Nanobody recognition of a Lokiarchaeota cofactor biosynthesis domain protein

Target sequence: MDIIAIPSHRKGGLNEIVYPKFGKCDSFTFITLDNNEITQVKVIENSAAEETRSRGTLAAKIVRNNRAEKLIVSKLGPNASMALNSLKIKTYRAPAGKILVKDLVALYLKGKLKITSSKDLIVDPDQE

Starting nanobody sequence: QVQLVESGGGMVQPGGSLRLSCAASGFTFSDYIMSWVRRAPGKGPEWVSSILSFGDITLYADSVKGRFTISRDNAKNTLYLQMNSLKPEDTALYYCAKEKFDKPTKYRDWGQGTQVTVSS

Predicted structure:
Amino acid sequence: MDIIAIPSHRKGGLNEIVYPKFGKCDSFTFITLDNNEITQVKVIENSAAEETRSRGTLAAKIVRNNRAEKLIVSKLGPNASMALNSLKIKTYRAPAGKILVKDLVALYLKGKLKITSSKDLIVDPDQE
Amino acid sequence: QVQLVESGGGMVQPGGSLRLSCAASGFTFSDYIMSWVRRAPGKGPEWVSSILSFGDITLYADSVKGRFTISRDNAKNTLYLQMNSLKPEDTALYYCAKEKFDKPTKYRDWGQGTQVTVSS
Repeated sequence: MDIIAIPSHRKGGLNEIVYPKFGKCDSFTFITLDNNEITQVKVIENSAAEETRSRGTLAAKIVRNNRAEKLIVSKLGPNASMALNSLKIKTYRAPAGKILVKDLVALYLKGKLKITSSKDLIVDPDQE
Repeated sequence: QVQLVESGGGMVQPGGSLRLSCAASGFTFSDYIMSWVRRAPGKGPEWVSSILSFGDITLYADSVKGRFTISRDNAKNTLYLQMNSLKPEDTALYYCAKEKFDKPTKYRDWGQGTQVTVSS
């Protein structure tokens, strides 16, 4: 059993668009995989999005509190990277461009996403 | 009911080109990853190519990279496969396939297939 977090637009879910930035996403969609099948989809609002300080750290705690061991994302801030690393959450690079949550899960299951150091996902810090 | 109807197959010489089409109905086409899968004589199904729901990300088997181009027109509910530089080993029945939303690497709905034959 494997739980993957994906930052999502709006109310999230399989048919919503992936949000490219970790800390500012509207929601996190949590996908439970068992035997390469989706067995549960759970959406949690990103309460960290409105924070001006510690946004990345708080978002990482949301991911950990929902028991996700993996995160698929395009862009992180340095604080998010440090927090995800210390929480031992594995990170995968999401491809650039507009993509549905379910399509990103499909890429993961097809072996088309590589585990990537969270430091390599740091693009531009948006917050202090 | 989901319907997938492939067309555009035929007989061509090595080095030739064909364009396959797949007309889709009975589901929201733009919500699904679509794939081409082929079955050569005496062989099991072989994945050829996939295209994500928005059409901007495409995937290819190594055996067809650089020769085949998958595309989709979501307004017309149609999937395409442009096949160039065809080889005898491309001879197969080609199927259009819809991925299951809860099992993205599995296919549930297949067309009848269109035959591609590459021979001298």

The target is a dinitrogenase iron-molybdenum cofactor biosynthesis domain-containing protein from a Candidatus Lokiarchaeota archaeon. The site centres on a helix bearing charged K102, D103 and K110 beside nonpolar A106, L107 and L109. Around it lie the target's E37–I38 strand and loop residues including L14, P95, K98 to L100, and K112.

The nanobody meets this surface with all three recognition loops, CDR1 to CDR3. Each chain is numbered sequentially. All structures and binding effects described here are predicted rather than measured.

The first mutant adds the CDR2 mutations F54W and L59P, and is expected to be a much weaker binder. Binder F54 originally lies against target K98, I99 and L100, and binder L59 against target L107 and K112. The mutant has no reliable binding geometry. Tryptophan may crowd the target loop, or proline may distort the binder's backbone. The starting design remains the running best.

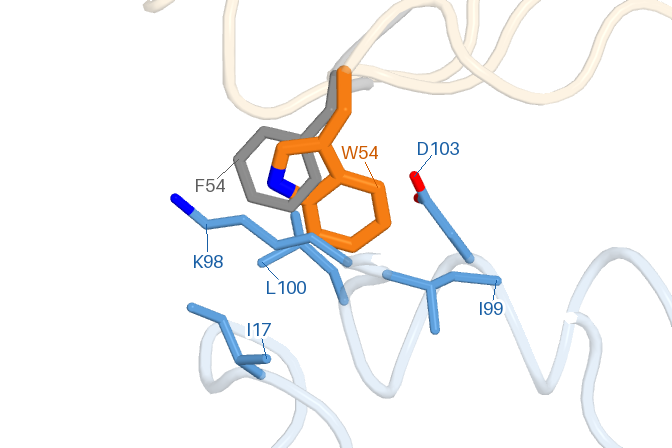
F54W is overlaid on the earlier pose near target K98, I99 and L100, with the old side chain gray, the new one orange and target residues blue. Each close-up shows one of several predicted models, with close polar atoms joined by dashes; the text follows the consensus of the predictions, so the two can differ.

With Y32G in CDR1, the modelled interaction gets weaker. Binder Y32 has no steady target contact, yet without it the nanobody's placement becomes uncertain. The ring may support its own loop, which glycine would leave more flexible.

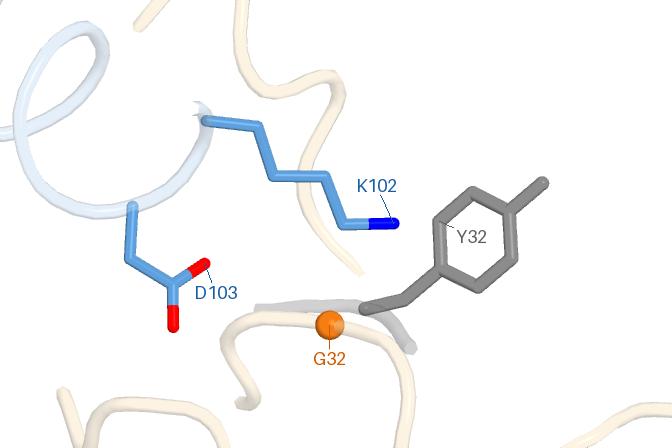
Y32G is shown near target K102 and D103.

Combining S53N in CDR2 with E99M in CDR3 makes the modelled interaction much weaker. Beforehand, binder S53 hydrogen-bonds to target D103, and binder E99 forms a salt bridge with target K110. Afterwards, no dependable pose emerges. Methionine cannot replace the charge pair, and asparagine may fit poorly in place of serine.

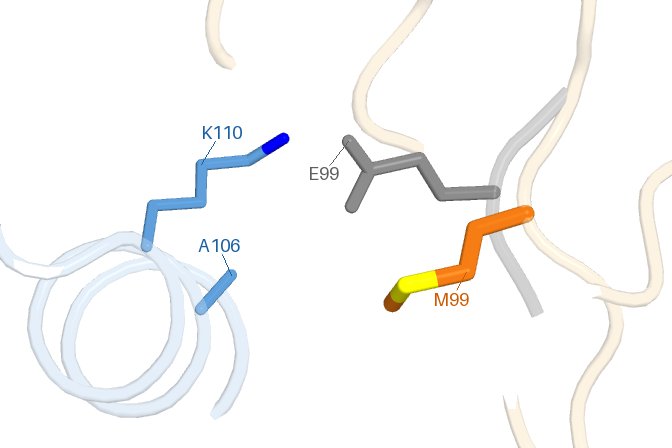
E99M is overlaid on the earlier pose near target A106 and K110.

The mutant carrying L59W and E99Q is expected to be a much weaker binder. Its position on the target is unresolved. Glutamine keeps roughly glutamate's shape but loses the charge facing target K110, while tryptophan may be too large beside target L107 and K112.

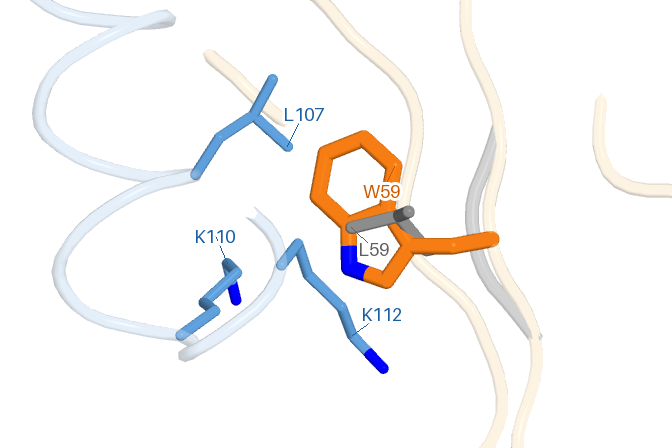
L59W is overlaid on the earlier pose near target L107, K110 and K112.

With F101I and D102T in CDR3, the modelled interaction gets stronger, and this mutant becomes the running best. Binder F101 packs against target L14, whereas isoleucine only grazes target L14, I38 and K102. Binder T102 keeps the main-chain hydrogen bond to target I38. Elsewhere, binder I57 gains target L107 and binder L52 loses target I99. Removing an acid near target E37 may help, as may the smaller nonpolar residue at binder position 101.

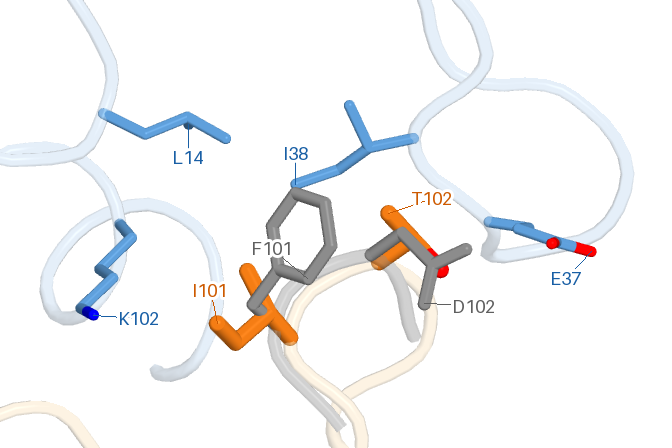
F101I and D102T are shown near target L14, E37, I38 and K102.

Adding T105G in CDR3 gives what is expected to be a stronger binder, and the mutation is carried forward. Threonine by now only brushes target K110, as does glycine. The gains lie nearby: binder I101 packs against target K102, and binder T102 against target I38. Glycine plausibly lets the loop settle closer.

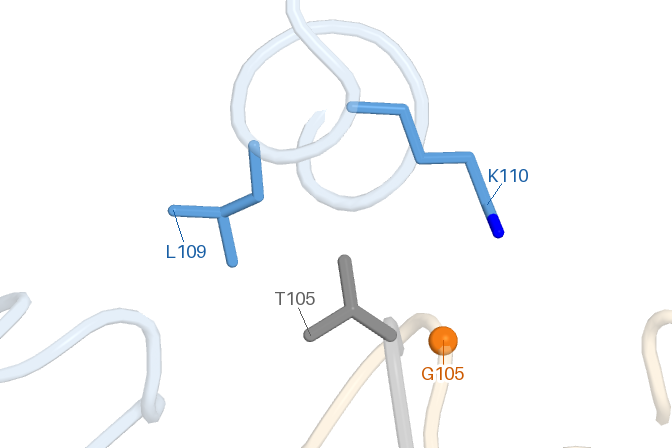
T105G is shown near target L109 and K110.

On introducing F54G, the modelled interaction gets much weaker. The ring covers target I17, K98, I99 and L100, while glycine scarcely reaches target D103. Binder I57 picks up target I99, but binder I33 and I101 lose their packing on target D103 and K102, respectively. The ring appears to bury nonpolar surface and seat the other loops.

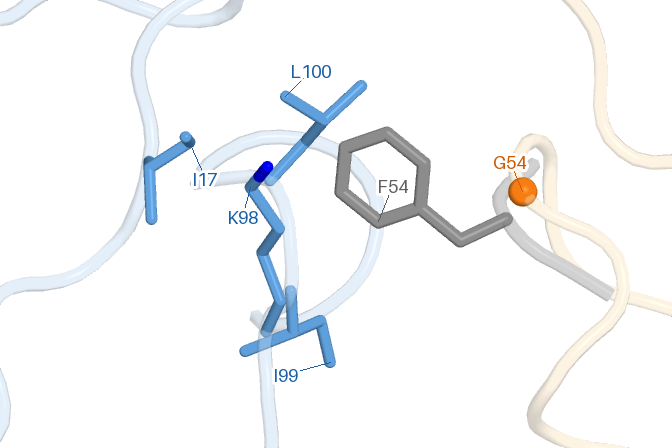
F54G is shown near target I17, K98, I99 and L100.

A mutant with I33F in CDR1 and P104M in CDR3 is expected to be a much weaker binder. Binder I33 rests on target D103, and binder P104 on target A106 and L109, but their replacements cannot be placed with confidence. Larger side chains may not fit against the helix, and losing proline may loosen CDR3.

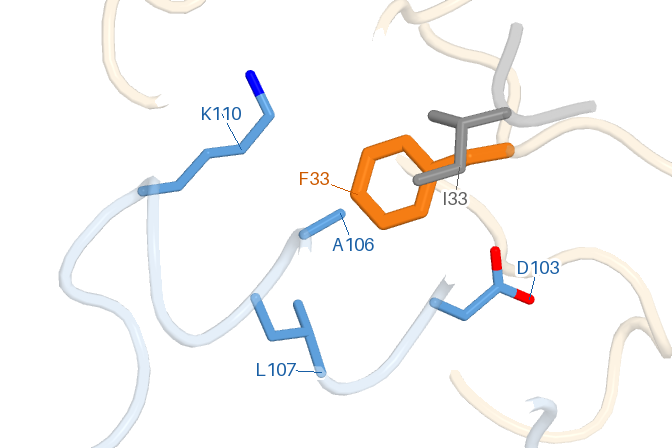
I33F is shown near target D103, A106, L107 and K110.

I101F restores the original phenylalanine, and the modelled interaction gets much weaker. The ring retains contact with target K102 and adds target L14, but binder T102 loses its packing on target I38. This single change supports isoleucine here, perhaps because a ring shifts its neighbour on the target strand.

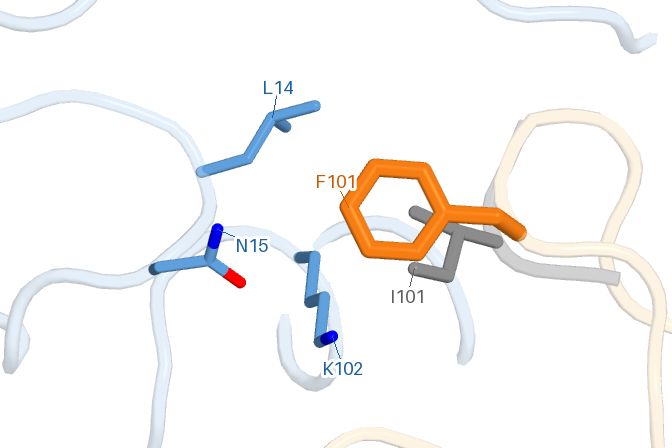
I101F is shown near target L14, N15 and K102.

Together, D31W in CDR1 and L52W in CDR2 make the modelled interaction much weaker. Binder D31 has a backbone hydrogen bond to target K102, and binder L52 nestles among target I99, D103 and L107. The mutant finds no convincing pose, possibly because tryptophan overfills the leucine's space.

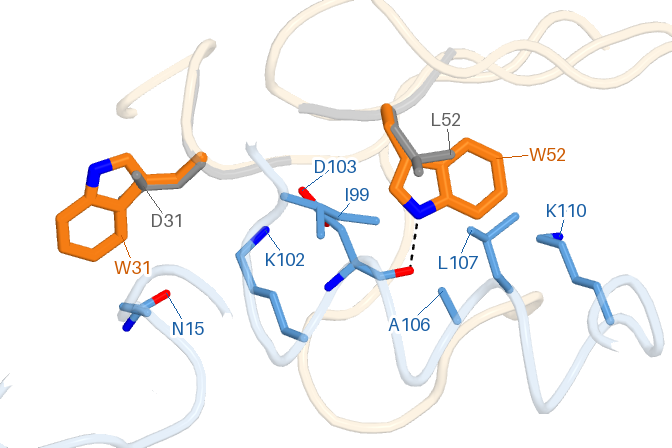
D31W and L52W are shown near target I99, K102, D103 and L107.

The I101E mutant is expected to be a weaker binder. Glutamate keeps the packing on target K102, adds a salt bridge to it and reaches target L14. These contacts do not explain the loss, although stripping water from a carboxylate may cost more than the bridge returns.

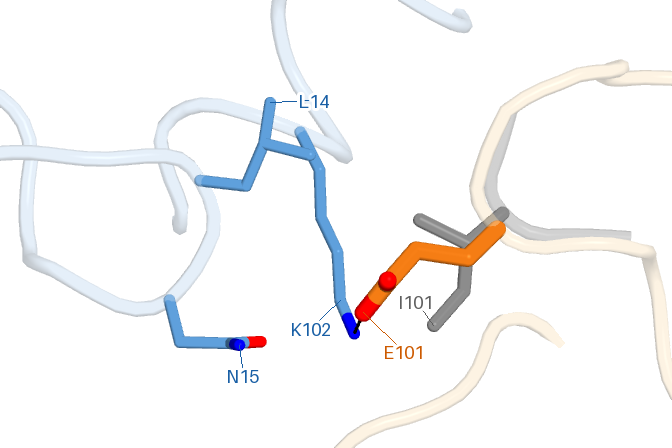
I101E is shown near target L14, N15 and K102.

When D31Y accompanies I101Y, the modelled interaction gets weaker. Binder Y31 retains the backbone bond to target K102 and adds packing on target N15. Binder Y101 exchanges target K102 for L14, and binder L59 loses target L107. A penalty from I101Y would match the other replacements there, but this pair does not isolate it.

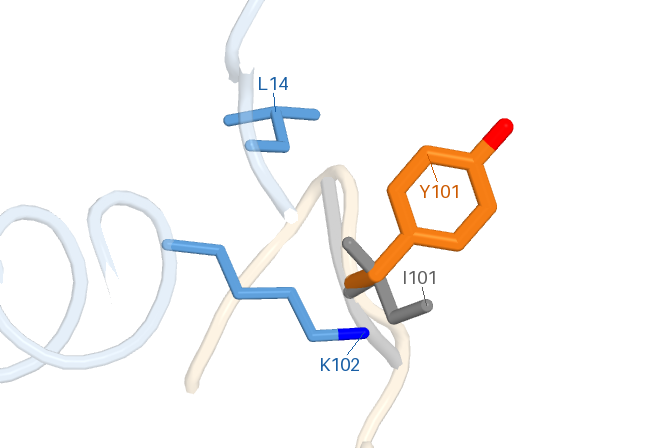
I101Y is shown near target L14 and K102.

Pairing D31Y with the CDR2 mutation D56S makes the modelled interaction stronger, and both enter the running best. Binder position 31 keeps its backbone bond to target K102, and binder position 56 still only skims target K98. Binder S53 gains a hydrogen bond to target K102. Removing two acids may subtly reposition the loops, though neither mutation can take sole credit.

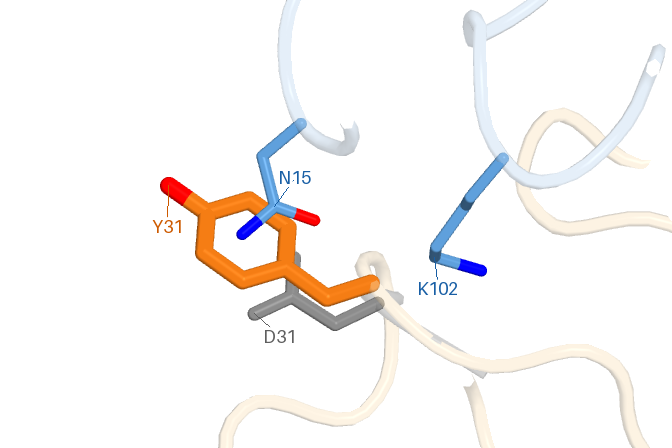
D31Y is shown near target N15 and K102.

The CDR2 mutant with S50R and L52F is expected to be a much weaker binder. Binder S50 lies just within reach of target K110, and binder L52 against target D103 and L107. The mutant's pose is uncertain. Arginine may repel the lysine, and phenylalanine may crowd the helix.

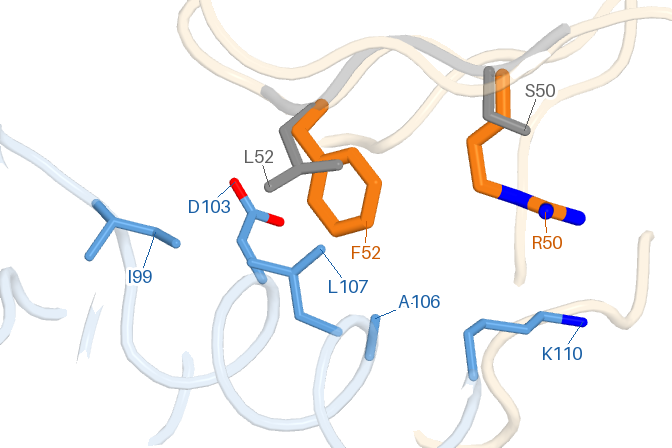
S50R and L52F are shown near target D103, L107 and K110.

With S50R and L52H, the modelled interaction also gets much weaker, again without a reliable pose. The shared arginine is a possible cause, but polar histidine may also replace leucine poorly against target L107.

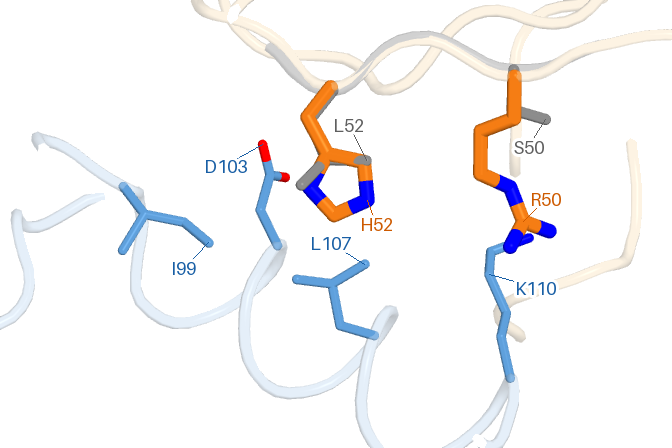
S50R and L52H are overlaid on the earlier pose near target D103, L107 and K110.

The CDR3 mutant with K103S and K106P is expected to be a much weaker binder. Binder K103 lies along target E37, whereas serine only grazes target N36 and E37. Neither residue at binder position 106 holds a lasting contact, though proline may reshape the loop. Losses extend to CDR2, where binder S53, F54 and I57 give up target K102, I17 and L107, respectively, while binder Y31 gains target N15.

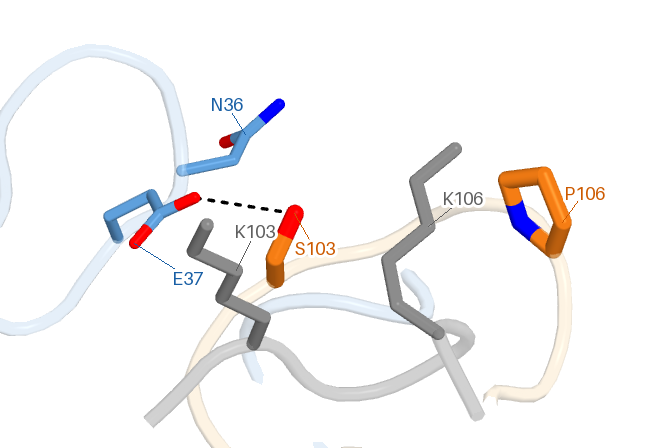
K103S and K106P are shown near target N36 and E37.

The overall best design carries D31Y, D56S, F101I, D102T and T105G, and is expected to be a much stronger binder than the start.

Final nanobody sequence: QVQLVESGGGMVQPGGSLRLSCAASGFTFSYYIMSWVRRAPGKGPEWVSSILSFGSITLYADSVKGRFTISRDNAKNTLYLQMNSLKPEDTALYYCAKEKITKPGKYRDWGQGTQVTVSS

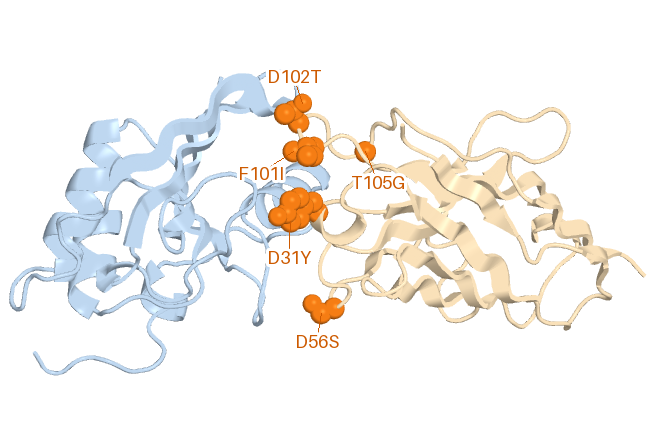
The final complex is shown with the target pale blue, the binder pale orange and side chains differing from the start as orange spheres.

The predictions favor a phenylalanine at binder position 54 against the target's K98–L100 loop, with compact nonpolar binder residues I33, L52, I57, L59 and P104 along the helix. The target's charged residues are met by binder S53 at target K102 and D103, binder E99 at target K110, and binder K103 at target E37. In CDR3 the predictions favor isoleucine at 101, a main-chain bond from T102 to target I38, and glycine at 105.

They disfavor glycine at binder position 32 or 54 and a ring or acid at 101. Paired mutations also suggest, less certainly, avoiding extra bulk against the helix, arginine at binder position 50, proline at 59 or 106, and loss of charge at 99 or 103.